The target is an OsmC-like protein.

Target sequence: MTIRVRQNAPGTLQFTATAEGHELPLDMPRPQGQGPDPHDYFDTSLGGCKAMTVMLYAQRKEIPLESVDVDVVRDAGEERKGIYRLTAKLTLHGPLSDAQIDELFSVAEKCPVHKLMTAVDVQVSTLVVRPA

Starting binder sequence: GKSREEVRRELARALAEALREHGGEMSPALRALYEEIAERLASGDARRLYRMQRPVLEQFVSYAPNSSFARRYRRLFN

A model of the two together, with the target as the first chain:
């Protein structure tokens, strides 16, 4: 699977990413643009992964989770020093026991994107080519 | 030694105090997060502290390592 990122117009800082036929807007952060920016998508991937992982698990285990909200709070003030902090707050709606809440917390901590960010050796390389 | 409930209450007070001293240096979103954590820490139980809230408290220690909260936290967990 290939994600394609293309300028909306030559020389601009607005891009469109295409993933499996879905278009995702990319822009500079405010005030230079309107977002969402690459950091916003990075943080969103964590929140979405936790939400979907928790909901799917609850459905499979018949835990009475009615809905889940995820708020991802960024602290990037030390990013240049190599420290990028994300806090994911999950709000679990439904008639849940304390044991069920503890179980869902543990599941959220094991979501694939959480592991990608904290425990996986993500290997990245860059290739530059001339057209044609 | 100290019970888990005593530790929880002590950390809740220390975090609230650190937020009064250092909260103006935070972004509004980050401050709002830690204010909610302090409230839930004050009203929650110790089991949630040791399982669910401790990693977030450790992030606060990293953010403000010289705060009164950070000193208290290290004394209680080291």
């Amino acid at each position: 699977m290939t994600i394609r990122v293309r300028q909306n117009a030559p020389g601009t800082l607005q891009f469109t990413a295409t993933a499996e036929g879905h278009e995702l807007p990319l822009d500079m952060p405010r005030p230079q643009g309107q977002g969402p920016d690459p950091h916003d998508y990075f943080d969103t991937s964590l929140g979405g992964c936790k939400a979907m992982t928790v909901m799917l698990y609850a459905q499979r285990k018949e835990i009475p989770l009615e809905s889940v909200d995820v708020d991802v709070v960024r602290d990037a003030g030390e990013e240049r020093k190599g420290i990028y902090r994300l806090t994911a707050k999950l709000t679990l709606h439904g008639p849940l026991s304390d044991a069920q809440i503890d179980e869902l917390f543990s599941v959220a901590e094991k979501c694939p994107v959480h592991k990608l960010m904290t425990a996986v050796d993500v290997q990245v390389s860059t290739l530059v080519v001339r057209p044609a | 030694g100290k019970s888990r409930e005593e530790v929880r209450r002590e950390l809740a007070r220390a975090l609230a105090e650190a937020l009064r001293e250092h909260g103006g240096e935070m972004s509004p979103a980050l401050r709002a997060l830690y204010e909610e954590i302090a409230e839930r820490l004050a009203s929650g139980d110790a089991r949630r502290l040791y399982r669910m809230q401790r990693p977030v408290l450790e992030q606060f220690v990293s953010y403000a390592p010289n705060s009164s909260f950070a000193r208290r936290y290290r004394r209680l967990f080291n």

All structures here are computed rather than measured, so every effect on binding is a prediction.

## Step 1: positions 33, 47 and 63

Changing the binder by L33->F/R47->N/Y63->Q decreases predicted affinity. The changes fall in helix 2, a loop and helix 3, respectively. Neither the starting binder nor the variant is placed reliably on the target, so contacts cannot explain the result.

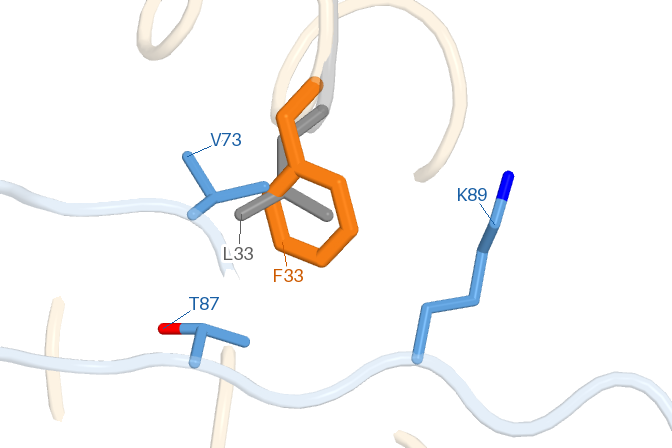
Binder change L33->F beside target V73, T87 and K89, with the old side chain gray, the new one orange and target residues blue. Dashes in these pictures mark polar contacts in a single prediction; some don't hold up in repeat predictions, and the text doesn't count them.

## Step 2: position 52

With M52->Q alone, predicted affinity decreases. A polar amide replaces a hydrophobic side chain in helix 3, but there is still no dependable binding arrangement to interpret.

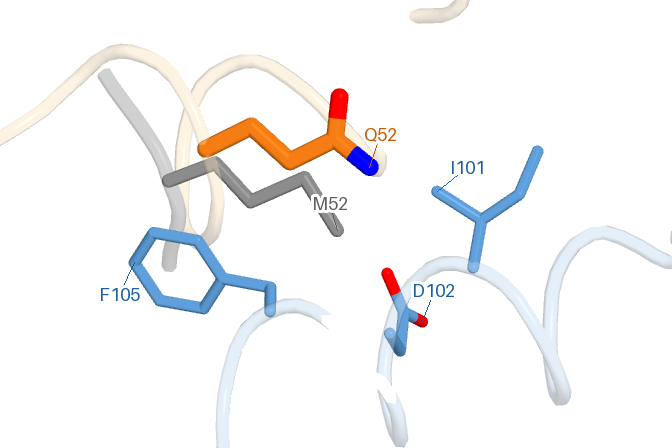
Binder change M52->Q with target I101, D102 and F105.

## Step 3: positions 52 and 62

The pair M52->Q/S62->D also decreases predicted affinity. Adding a negative charge to helix 3 alongside the glutamine leaves the binder's placement unresolved.

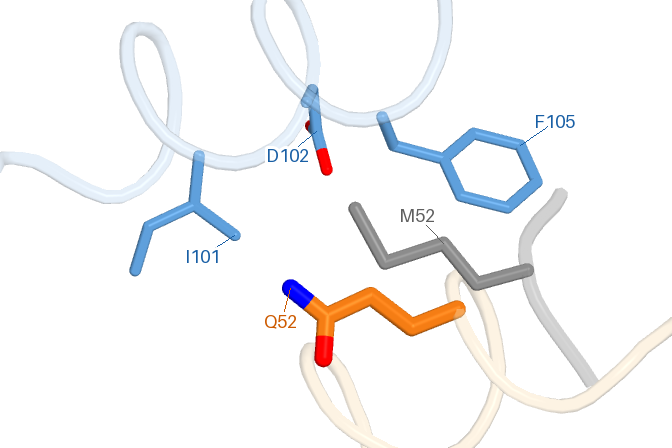
Target I101, D102 and F105 around binder change M52->Q.

## Step 4: positions 51 and 62

R51->I/S62->R brings a decrease in predicted affinity. The changes move a positive charge along helix 3 without establishing a clear interface, and the starting binder remains the parent sequence.

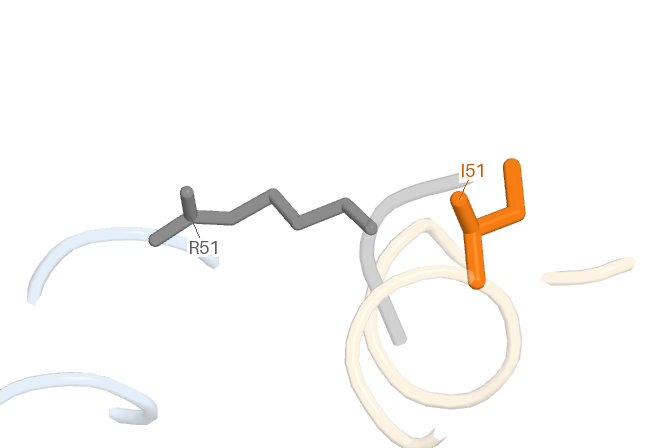
Binder change R51->I, with the old binder superimposed on the new pose.

## Step 5: positions 52, 56 and 63

M52->Q/V56->P/Y63->R increases predicted affinity and gives a new parent sequence. The binder now adopts a well-defined position, with helix 3 against the target. Its Q52 hydrogen-bonds to target D102 and rests on F105, while its P56 only grazes target T87. Binder R63 forms a salt bridge with target D75, although it also approaches the target's positively charged R85.

Arginine offers the aspartate a complementary charge that tyrosine lacks, and proline may reshape the helix. Since M52->Q alone is unfavorable, the gain appears to need at least one of these two, but their contributions are not separated.

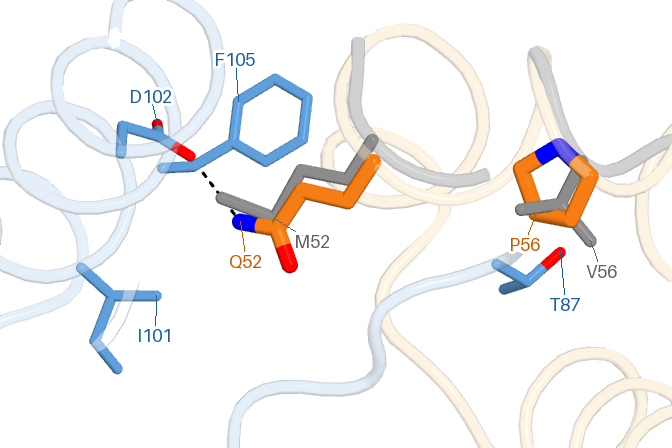
Binder changes M52->Q/V56->P with target T87, I101, D102 and F105.

## Step 6: positions 51 and 59

After R51->N/Q59->Y, predicted affinity decreases sharply. In the parent sequence, binder R51 lies against target F105 and hydrogen-bonds to S106. Binder Q59 rests on target R85 and hydrogen-bonds to T87 and the L86 backbone. The variant has no reliable placement, perhaps because asparagine is too short or tyrosine cannot reproduce the glutamine's hydrogen bonds.

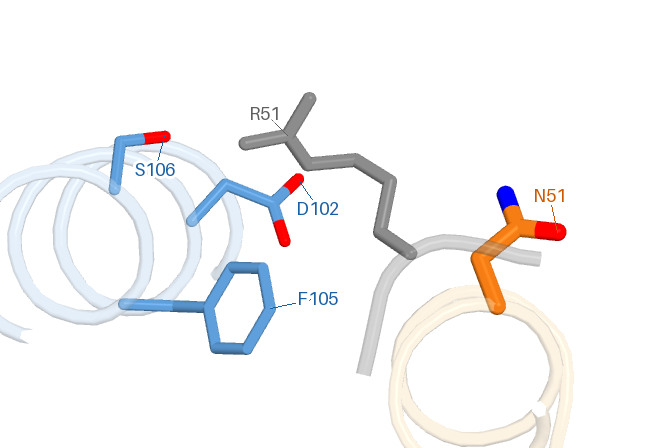
Binder change R51->N, overlaid on the earlier pose, with target D102, F105 and S106.

## Step 7: positions 48 and 62

R48->N/S62->Y causes a large decrease in predicted affinity. Beforehand, binder R48 forms a salt bridge with target D98, and binder S62 hydrogen-bonds to target R85. Afterward, the binding arrangement is uncertain. Lost charge at one end of helix 3 or added bulk at the other could be responsible.

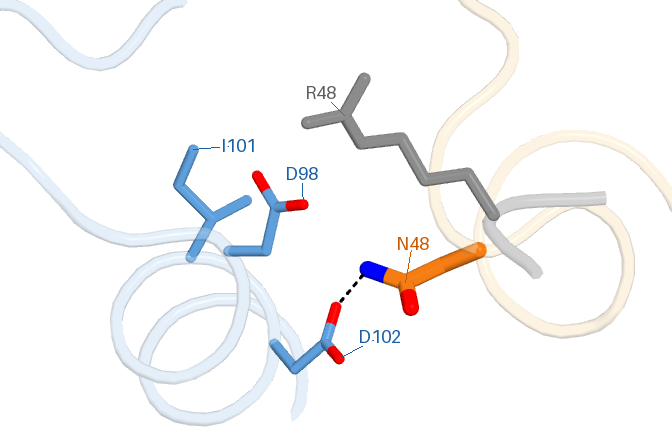
Binder change R48->N near target D98, I101 and D102.

## Step 8: position 62

On its own, S62->D decreases predicted affinity. The serine's hydrogen bond to target R85 becomes a salt bridge, and binder R48 gains contact with target I101. However, the aspartate also sits near target E78. Repulsion between these acids plausibly outweighs the gains, which suggests that a salt bridge must be judged together with its neighbors.

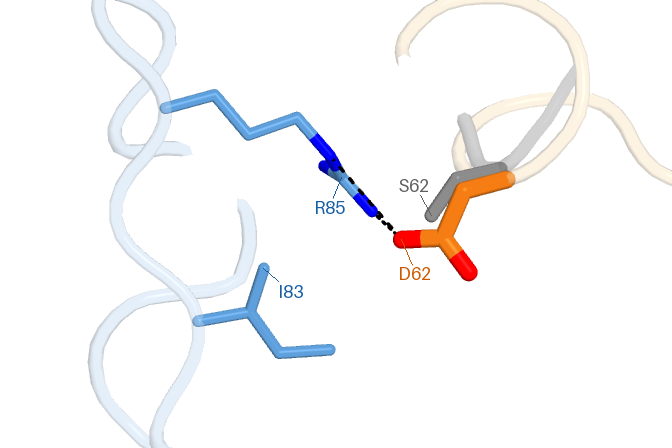
Binder change S62->D with target I83 and R85.

## Step 9: positions 48, 64 and 77

With R48->F/A64->F/F77->L, predicted affinity increases, and all three changes are carried forward. Binder position 48 gives up its salt bridge to target D98, and the phenylalanine makes no persistent contact in this model. Positions 64, in a loop, and 77, in helix 4, lack lasting target contacts both before and after. Binder R63 newly leans against target E78 and R85, so the benefit may be indirect, and it cannot be assigned to one change.

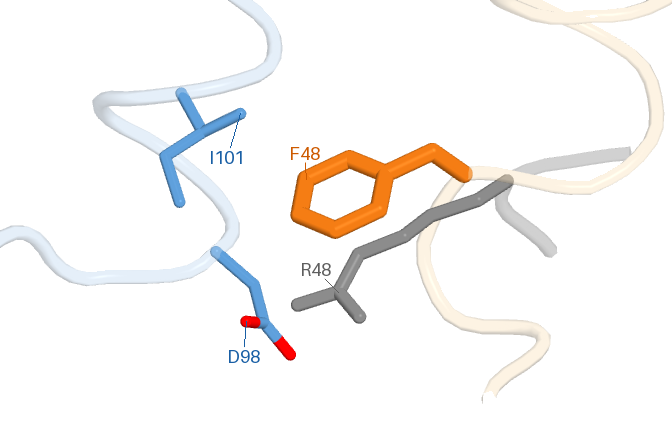
Target D98 and I101 beside binder change R48->F.

## Step 10: position 30

L30->E greatly decreases predicted affinity. The leucine, in binder helix 2, sits against target V73 and D75, whereas the glutamate variant cannot be placed with confidence. This single change probably both removes hydrophobic packing against the valine and brings a repelling charge toward the aspartate.

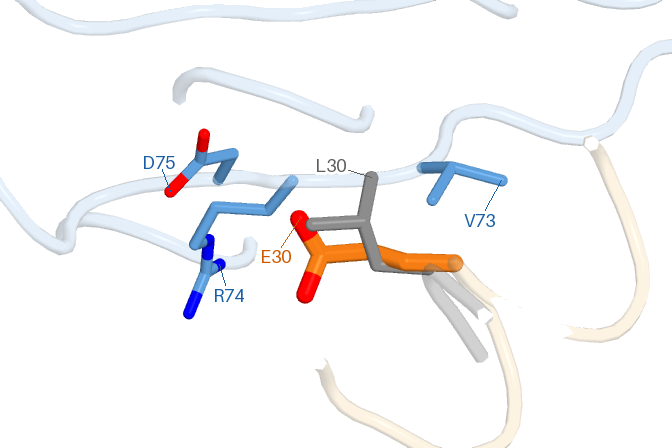
Binder change L30->E with target V73, R74 and D75.

## Step 11: positions 36, 47 and 62

For E36->W/R47->H/S62->W, predicted affinity decreases steeply. The parent sequence pairs E36 with target K89 and R47 with target D98 through salt bridges, while its S62 hydrogen-bonds to target R85. The variant loses its defined placement. Removing complementary charges and introducing bulky rings are both plausible causes.

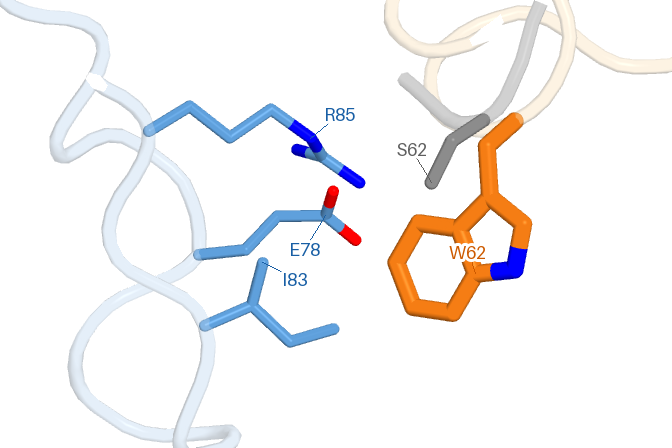
Binder change S62->W among target E78, I83 and R85.

## Step 12: positions 33, 51 and 62

L33->F/R51->Y/S62->A markedly decreases predicted affinity. Binder F33 keeps the leucine's contacts with target V73 and T87 and also reaches K89, while binder P56 settles against target T87. In contrast, binder Y51 retains neither the arginine's salt bridge to target D102 nor its packing against F105. Binder A62, lacking a hydroxyl, merely brushes target R85. The added packing apparently fails to compensate for these losses.

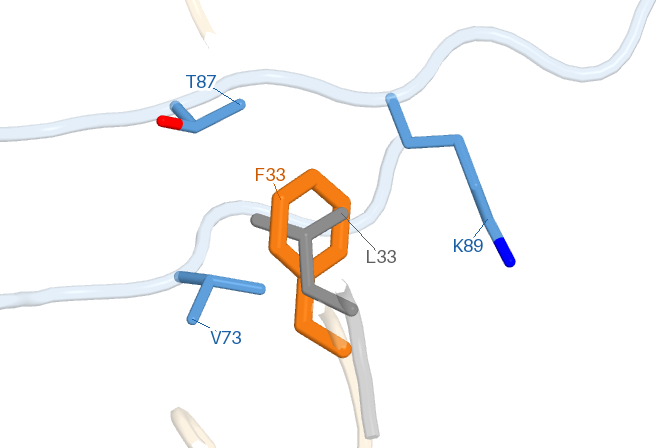
Target V73, T87 and K89 around binder change L33->F.

## Step 13: positions 33, 52 and 62

Following L33->T/Q52->F/S62->L, predicted affinity again decreases greatly. Binder L33, Q52 and S62 originally meet target V73 and T87, F105, and R85, respectively, but the variant's contacts cannot be established. Threonine offers less hydrophobic surface, and the other two new side chains cannot form ordinary hydrogen bonds, so any of the three might contribute.

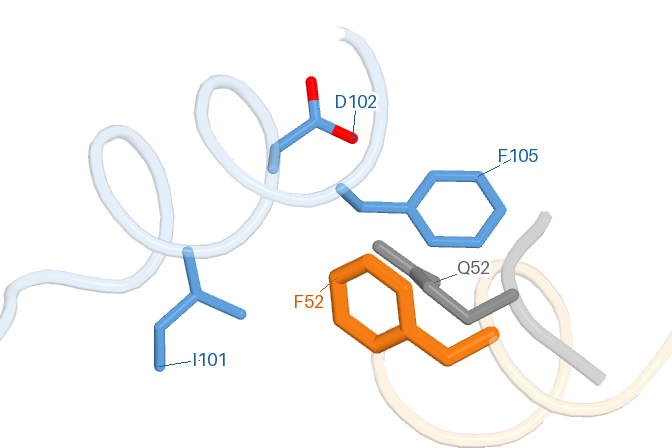
Binder change Q52->F with target I101, D102 and F105.

## Step 14: positions 46 and 50

A46->S/Y50->F increases predicted affinity, and the variant becomes the parent sequence. In the binder's loop, S46 makes a glancing contact with target D98 that alanine lacks, while binder R47 loses its salt bridge to that residue. Neither aromatic side chain at position 50 of helix 3 consistently meets the target. These contacts do not account for the gain.

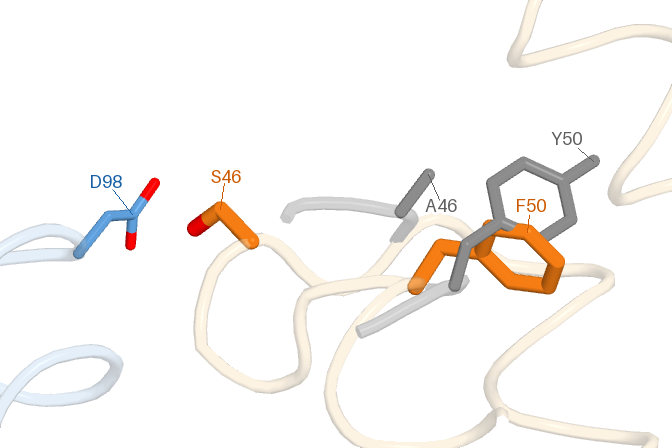
Binder changes A46->S/Y50->F with target D98.

## Step 15: positions 36 and 63

E36->S/R63->P produces a large decrease in predicted affinity. The changes remove the side chains that form salt bridges with target K89 and D75, including the arginine's packing against target E78 and R85, and no reliable binding arrangement remains. Lost charge pairing is a likely cause, though proline may also distort the end of helix 3.

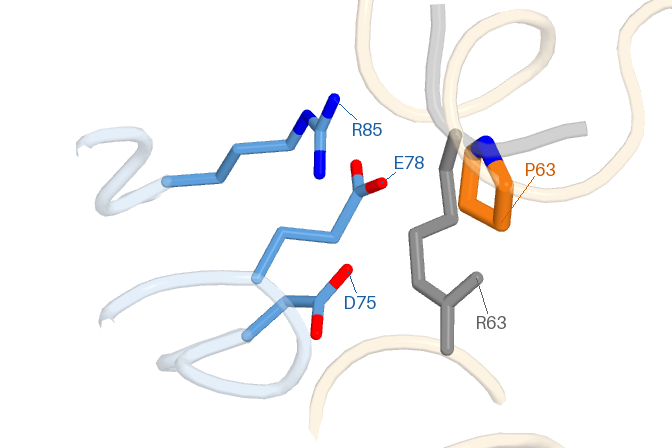
Binder change R63->P, overlaid on the earlier pose, with target D75, E78 and R85.

## Step 16: position 53

With Q53->L, predicted affinity increases, and the change is kept. Neither residue at this helix 3 position holds a target contact, and the only new interaction puts binder D45 near the like-charged target D98. Leucine might stabilize the binder's own helix, but the interface offers no explanation.

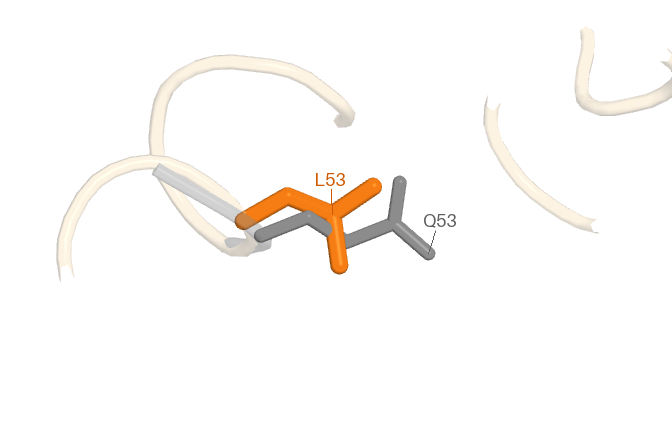
Close-up of binder change Q53->L.

## Step 17: positions 46 and 48

S46->N/F48->K decreases predicted affinity. Binder position 46 only skims target D98 with either side chain. In the current parent sequence, F48 lies across target D98, A99 and D102, whereas lysine contacts only D102. Reduced packing may explain why a positive charge disappoints at this acidic patch, although the two changes are not tested separately.

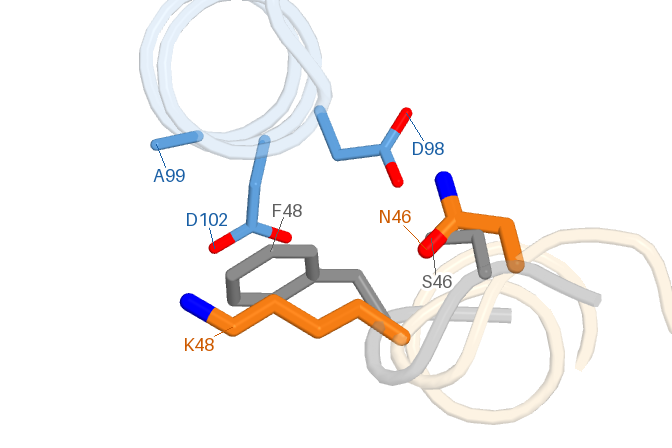
Binder changes S46->N/F48->K with target D98, A99 and D102.

## The resulting design

The best design comes from step 16 and has far higher predicted affinity than the start. It carries A46->S/R48->F/Y50->F/M52->Q/Q53->L/V56->P/Y63->R/A64->F/F77->L.

Final binder sequence: GKSREEVRRELARALAEALREHGGEMSPALRALYEEIAERLASGDSRFLFRQLRPPLEQFVSRFPNSSFARRYRRLLN

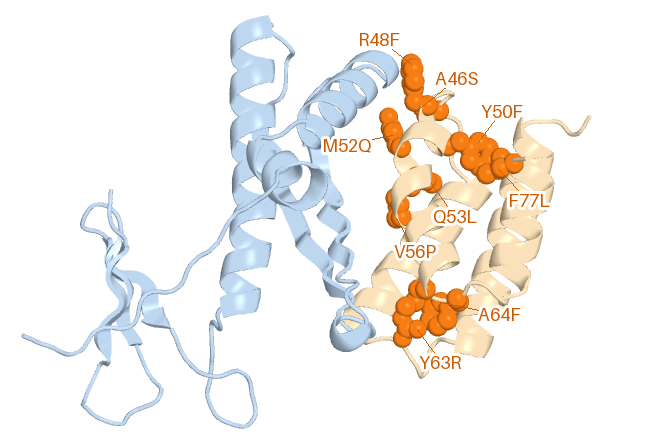
The final complex, with the target pale blue, the binder pale orange and side chains that differ from the start as orange spheres.

The predictions favor a binder that spans the target's strands and a neighboring helix. On binder helix 2, they favor hydrophobic L30 and L33 against target V73, and acidic E36 opposite target K89.

Binder helix 3 carries most of the remaining interface. Facing the target helix, the preferred design has an aromatic F48, a long, basic R51 and an amide at Q52, the latter two combining polar bonds to target D102 with packing against F105. Facing the strands, binder Q59 hydrogen-bonds to target L86 and T87, the small, neutral S62 to target R85, and basic R63 pairs with target D75. Hydrophobic L53 is also favored despite lacking a direct contact.

The clearest things to avoid are acidic side chains at binder positions 30 and 62, each tested alone. With less certainty, because the evidence comes from combined changes, the predictions also disfavor bulk at position 62, lysine at 48, and replacing the polar partners at 36, 51, 52, 59 and 63.